Scientist: The target is gluconokinase from Dothideomycetidae, an enzyme that phosphorylates gluconate, and the binder is a nanobody.

Target sequence: MAAPQAPVADSIAPKNNYTGEKKQLKPTRHRHVWYVTGPAGCGKTTVASFIAGRYSVPYLEGDTFHPPANISKMAAGHPLTDSDRWDWLARVRDAAVNTLSSTSSSSSAPTDGADPISTTSIDPPTHSASSTQASSHDPSSMDGTATPQAVVVTCSGLKKSYRDVLRSVPSGSGIKVHFVYLSLPEEVLYQRVRERVGHYMKESMVRSQIEVLEVPGQDEGDVVSVEAKEKKEVVEGEVREGFERAMAQDEM

Starting nanobody: QLQLVESGGGLVQAGGSMRLSCAASGRIYSYVFGWHRQAPGKQRELVAKIPFGSTSYDDSVKGRFTISRDNTKNTVYLQMNSLKVEDTAVYYCAAEFFHTEGFTTYWGQGTQVTVSS

Here is the predicted structure of the unmutated complex.
């Protein structure tokens, strides 16, 4: 088990917030990418942490894979366009694929859209994918001889075309892609954005996300839709049931 | 839920040097970091910022302070040279994480820097 990359100097080191029941995944025929999707404020991080904690799988934060130009643009206060998103979405997909593709080395062969996955320290996107392989690999929970059966990834994925980029895994890779879509009424989104500590987002940007949102429909058969306004336990219960059902269908 | 812990503050005489550290609880690669300070009776002000690929400084500290980061140690630093009494403040580390729409700011608890004449 690899040591943590740069432990904080004190006993207040990063903790997995998940304290609930863990479940060992049974062997599956494919490896699985689980995207947790929805507009800002819908609870993506909470749900992704639940999946990662309960099933002991890596967790990737999709916004960590923005290329430097996107980060600079957002830091200057400018919104991203669709053309700004294509490279980012490909980097997210490639990071997820790379997390699932090697058991023998921390530096597997590089992929086209992302550099090799490094440990959980994410350097500029051109050089450091290794953080993806270690970000949710708790030394106490990981078998150093096995590649994870699944990875959970947060990504808003508001348009179907964005989700299609995320679905576009290499042919023959043995990877299945799933989405957990977190649905919230507009007024609850505004409330949650206003109440988030340390988060800044203009209310006009909430409306902008709602206007561009393409809710997954019947033509997207890989989606588990969850009403995110419910209590945490109810949301987690629905996520658990959808996740476990999909995984069980793929058991060896 | 990035947690930030500052250290390295204390008492220093004018003209001296001090290095502040900001240890993060996780990977810092995709964060824009800044050091802020709050002098008694004043509002918190940005002192130095290290966005992706470049640095910027408040005019009052330019040439004296240097912000840097070490992604392998998940740590950001503020090297402060030629300290002046007016640099006395509580210094805060801040990390900004950019979402596609908006951003989240994580703050440390602060470390006191006192510059004596």

Where is the site?

Colleague: It spans a largely helical stretch of the target from Glu61 to Trp88 and a region around the Gly198 to Met201 loop, contacted mainly by the nanobody's CDR3. Numbering is sequential along each chain, with no antibody scheme. All structures and outcomes here are computed predictions, so real binding may differ.

Scientist: What does T100M in CDR3 do?

Colleague: The mutant is predicted to bind worse, so the starting design remains the reference, our best so far. The binder's Thr100 lies loosely against target residues including Asp63, His66 and Trp88. With methionine, the nanobody cannot be placed reliably, perhaps because the longer side chain fits that space poorly.

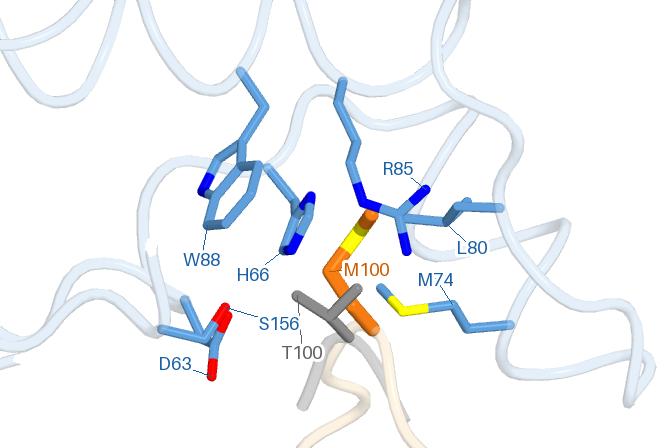
T100M laid onto the earlier design's pose, with the old side chain gray, the new one orange and target residues, including Asp63, His66 and Trp88, blue. Dashes in these pictures mark polar contacts in a single prediction; the text counts only contacts that most of the models share.

Scientist: And G102Y with F103Q, in the same loop?

Colleague: That pair is inferior by the score and is dropped. In the reference, Gly102 grazes the target's His199 to Met201, while Phe103 rests on target Tyr200 and hydrogen-bonds through its backbone to that loop. The mutant has no dependable placement. Crowding at 102 or losing the ring at 103 could be responsible.

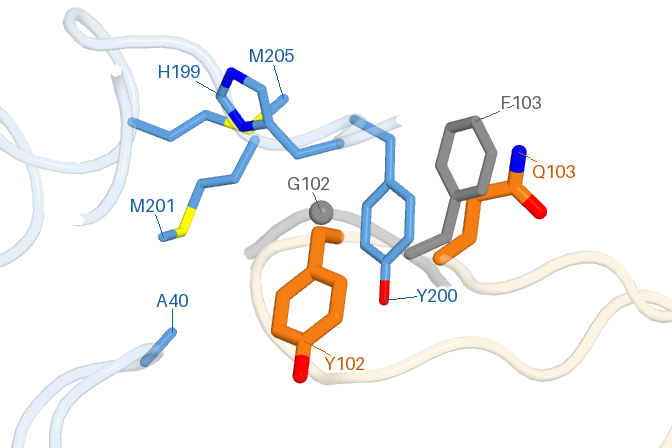
G102Y and F103Q with target His199, Tyr200, Met201 and Met205.

Scientist: What about F52D in CDR2, with F98Y and T104D in CDR3?

Colleague: This is expected to be a stronger binder, and it becomes the reference. The pose moves, and Asp52 gives up phenylalanine's contact with target Pro68. Tyr98 lies against target Met74 and Ala75, as Phe98 does. Asp104 keeps the hydrogen bond to target His199 and adds packing there. No single swap can take the credit.

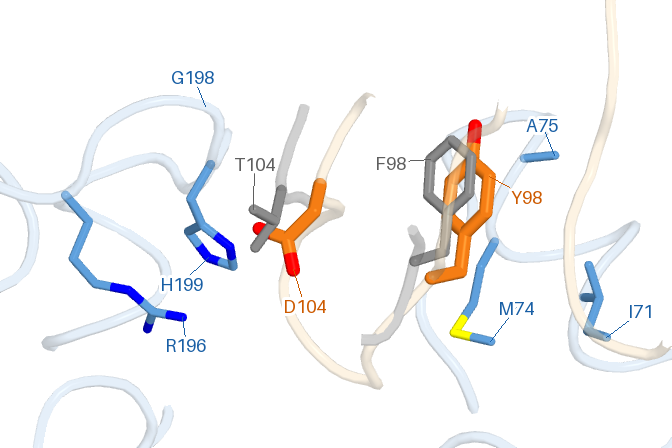
F98Y and T104D with target Met74, Ala75 and His199.

Scientist: How does Y29F in CDR1 fare alongside D104T?

Colleague: It is about level by the score, so the reference stays. As the nanobody shifts, its residue 29 trades a faint contact with target Thr64 for one with Pro68. Thr104 only skims target Gly198 and His199, without aspartate's hydrogen bond, which suggests that bond is dispensable here.

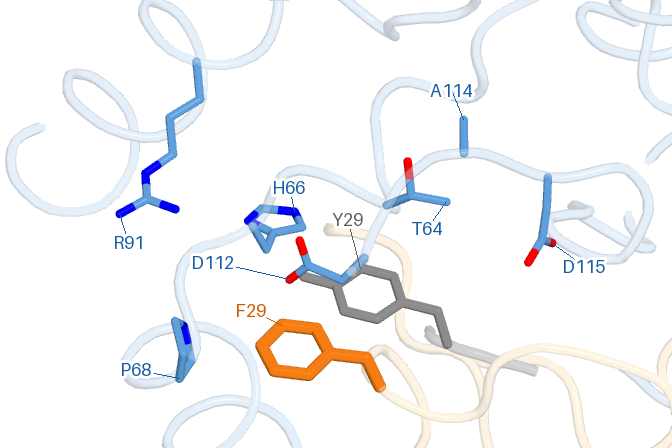
Y29F with target Thr64, His66 and Pro68.

Scientist: And D104T paired with P51V in CDR2?

Colleague: The predicted effect is positive, and both swaps carry forward. Pro51 has no lasting contact with the target, whereas Val51, in an adjusted pose, sits against its Ile71 and Ser72. Thr104 hydrogen-bonds to target His199 but loses aspartate's packing. A small hydrophobic group meeting the helix is a plausible cause, though the valine swap is not seen alone.

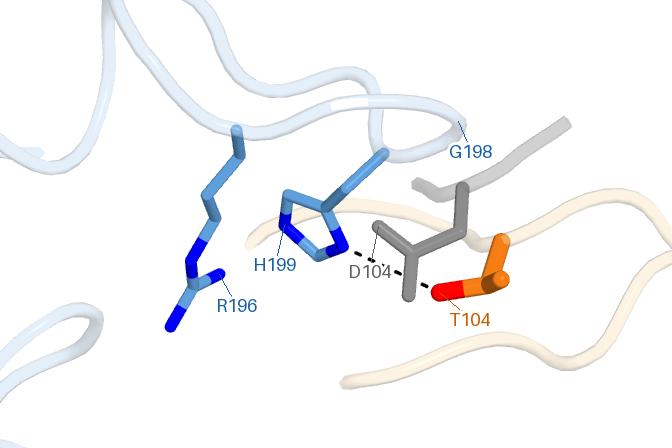
D104T with target Arg196, Gly198 and His199.

Scientist: What happens with T105V in CDR3?

Colleague: It is expected to enhance affinity and joins the reference. Both residues pair backbone to backbone with target Gly198, but valine also leans on target Tyr200. Replacing a hydroxyl with a methyl probably suits that aromatic neighbor. The gain comes even though the pose shifts and the binder's Phe103 loses its backbone hydrogen bond to target His199.

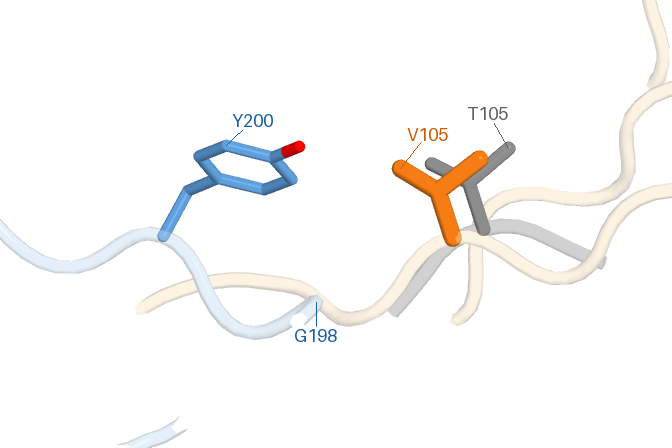
T105V with target Gly198 and Tyr200.

Scientist: How about E101D and F103W, also in CDR3?

Colleague: Together they are predicted to bind worse, so neither is kept. Asp101 retains glutamate's packing against target Ala40, Met201 and Gln209, and exchanges a like-charge approach to Asp63 for a salt bridge with Arg196. Trp103 keeps phenylalanine's backbone bond and packing with target Tyr200. The pose moves, but these contacts don't explain the loss.

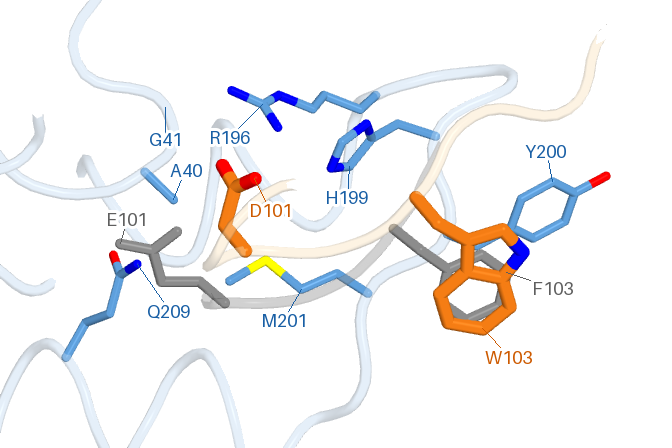
E101D and F103W with target Arg196, Tyr200, Met201 and Gln209.

Scientist: What of I28K and Y29F in CDR1, plus F103Y?

Colleague: That mutant is inferior by the score, and the reference holds. Residue 28 makes no stable target contact either way, and Tyr103 behaves like Phe103. In the altered pose, Phe29 settles more firmly on target Thr64, while the binder's Ser30 loses its packing there. Thr100 even gains hydrogen bonds to target Asp63 and His66, so the cause is unclear.

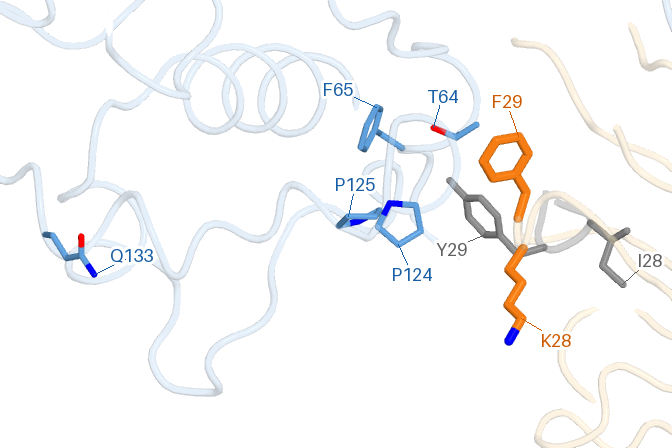
Y29F and I28K with target Thr64, Phe65, Pro124 and Pro125.

Scientist: And D52F alone, in CDR2?

Colleague: It is superior by the score, making it the new reference. Asp52 by now touches target Pro68, but phenylalanine covers both Pro68 and Ile71, a nonpolar patch that likely prefers a ring to a charge. The nanobody also resettles: its Ser30 hydrogen-bonds to the backbone of target Thr64 instead of packing there, and its Thr100 gains hydrogen bonds to target Asp63 while losing packing on Trp88. The earlier mutant carrying F52D may have improved despite that swap.

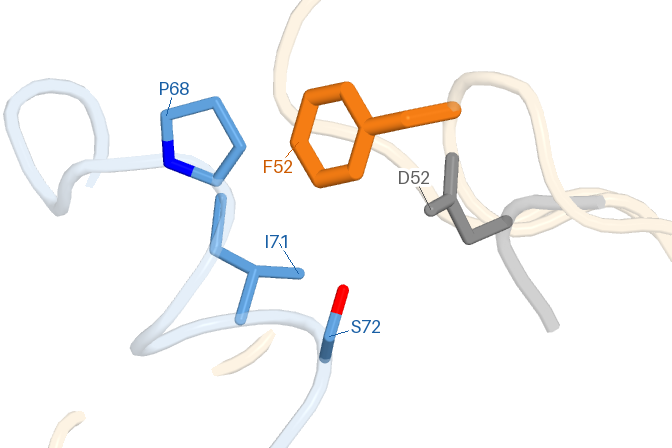
D52F with target Pro68, Ile71 and Ser72.

Scientist: What do T100L and E101Q do in CDR3?

Colleague: They are expected to reduce affinity and are set aside. Thr100 hydrogen-bonds to target Asp63 and His66, whereas leucine only packs, against His66, Leu80 and Trp88. Gln101 still meets target Met201 and Gln209 but lacks glutamate's salt bridge to Arg85. The shifted pose brings the binder's Tyr29 onto target Asp115, yet the added packing apparently fails to replace the polar contacts.

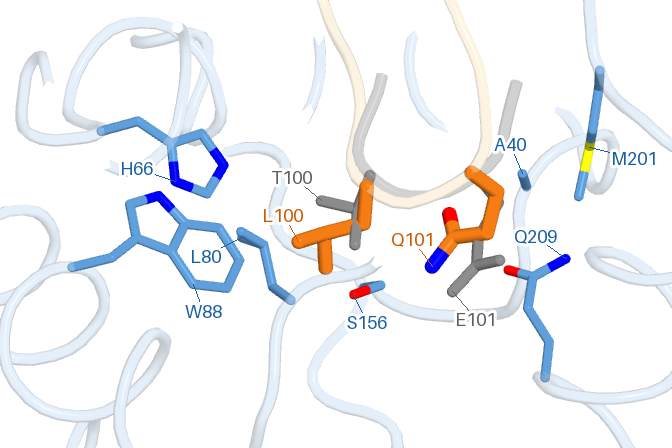
T100L and E101Q with target His66, Leu80, Trp88, Met201 and Gln209.

Scientist: And H99K with T100H?

Colleague: This is expected to be a far weaker binder, so the reference is unchanged. His99 hydrogen-bonds to target Asp63, while lysine merely rests against it and brings a positive charge near target Arg196. His100 reaches target Leu80 and bonds to Ser156, but loses threonine's bonds to Asp63 and His66. The pose changes, and the binder's Glu101 loses its salt bridge too. Dismantling the bonds around Asp63 is a likely cause, though the swaps cannot be separated.

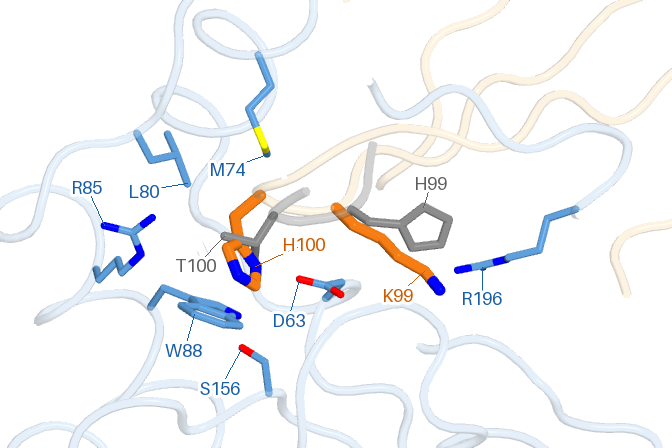
T100H and H99K with target Asp63, Leu80, Ser156 and Arg196.

Scientist: What does S30G in CDR1 do?

Colleague: Predicted binding is about the same, and serine stays. Glycine loses the hydrogen bond to the backbone of target Thr64 and, as the pose adjusts, just brushes Ile71. That bond seems to contribute little.

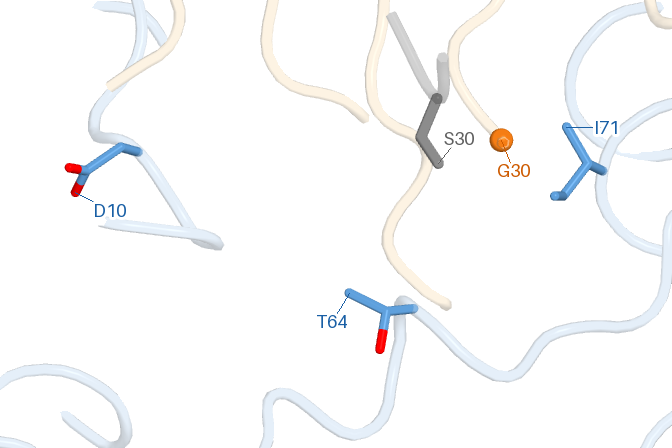
S30G with target Asp10, Thr64 and Ile71.

Scientist: And Y29F by itself?

Colleague: The predicted effect is roughly neutral, so it is not adopted. Tyr29 lightly touches target Pro68, and phenylalanine sits more snugly there. With the accompanying shift, the binder's Glu101 loses its salt bridge to target Arg85. These changes may cancel, or both may be minor.

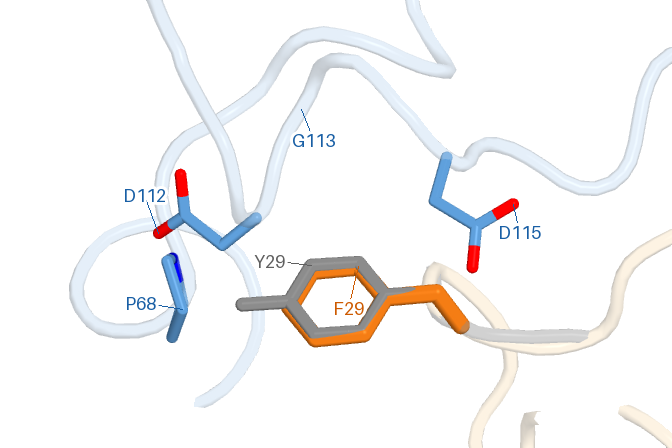
Y29F, with the old binder laid onto the new pose, beside target Pro68, Asp112, Gly113 and Asp115.

Scientist: What about V51D in CDR2, with F97Y and T100V in CDR3?

Colleague: That mutant is predicted to bind far worse and is discarded. In the reference, Val51 meets target Ser72, and Phe97 lies across target Glu61, Asp63 and Thr64. The mutant has no trustworthy pose to compare. Valine resembles Thr100 in shape but lacks its hydroxyl for bonding to target Asp63 and His66. That could matter, as could the new charge at 51 or hydroxyl at 97.

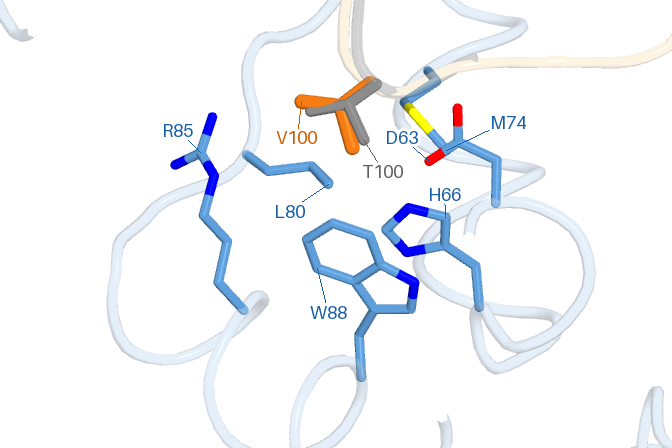
T100V with target Asp63, His66, Leu80 and Trp88.

Scientist: Which design is best overall?

Colleague: The reference reached with D52F. It differs from the start by P51V, F98Y and T105V, since positions 52 and 104 are back to their starting residues. It is predicted to bind far better than the start, with a confidently modelled interface.

Its sequence: QLQLVESGGGLVQAGGSMRLSCAASGRIYSYVFGWHRQAPGKQRELVAKIVFGSTSYDDSVKGRFTISRDNTKNTVYLQMNSLKVEDTAVYYCAAEFYHTEGFTVYWGQGTQVTVSS

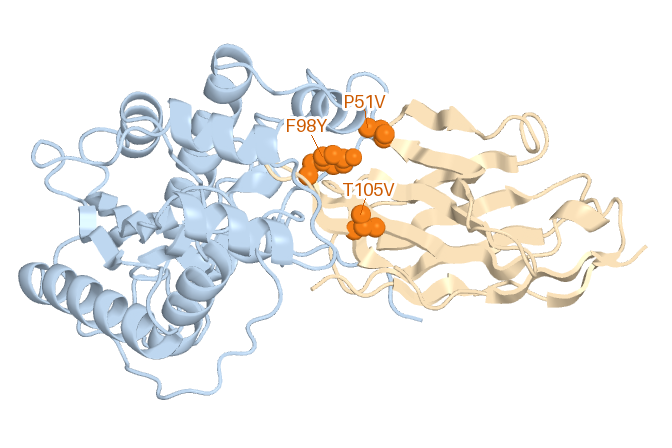
The whole final complex, with the target pale blue, the binder pale orange and side chains that differ from the start as orange spheres.

Scientist: So what does this target want from a binder?

Colleague: The predictions favor a polar center flanked by nonpolar packing. At the center, the binder's His99 and small, hydroxyl-bearing Thr100 hydrogen-bond to target Asp63, with Thr100 also reaching His66. Beside them, Glu101 pairs with target Arg85, though that bridge appears dispensable.

Around this, single swaps support an aromatic Phe52 on target Pro68 and Ile71, and a small nonpolar Val105 on target Tyr200. The best design also has Val51 and rings at 97 and 98 along the helical stretch, although their separate contributions are unresolved. Its Phe103 and Val105 pair with the backbone of the target's Gly198 to Tyr200 loop, while positions 29, 30 and 104 seem to tolerate the alternatives tried.

The predictions mainly argue against replacing Thr100: every mutant with a bulkier or nonpolar residue there fares worse, though only methionine is seen alone. More tentatively, because the swaps come in groups, they disfavor aspartate at 51, lysine at 99, bulk at 102, and replacing Phe97, Glu101 or Phe103.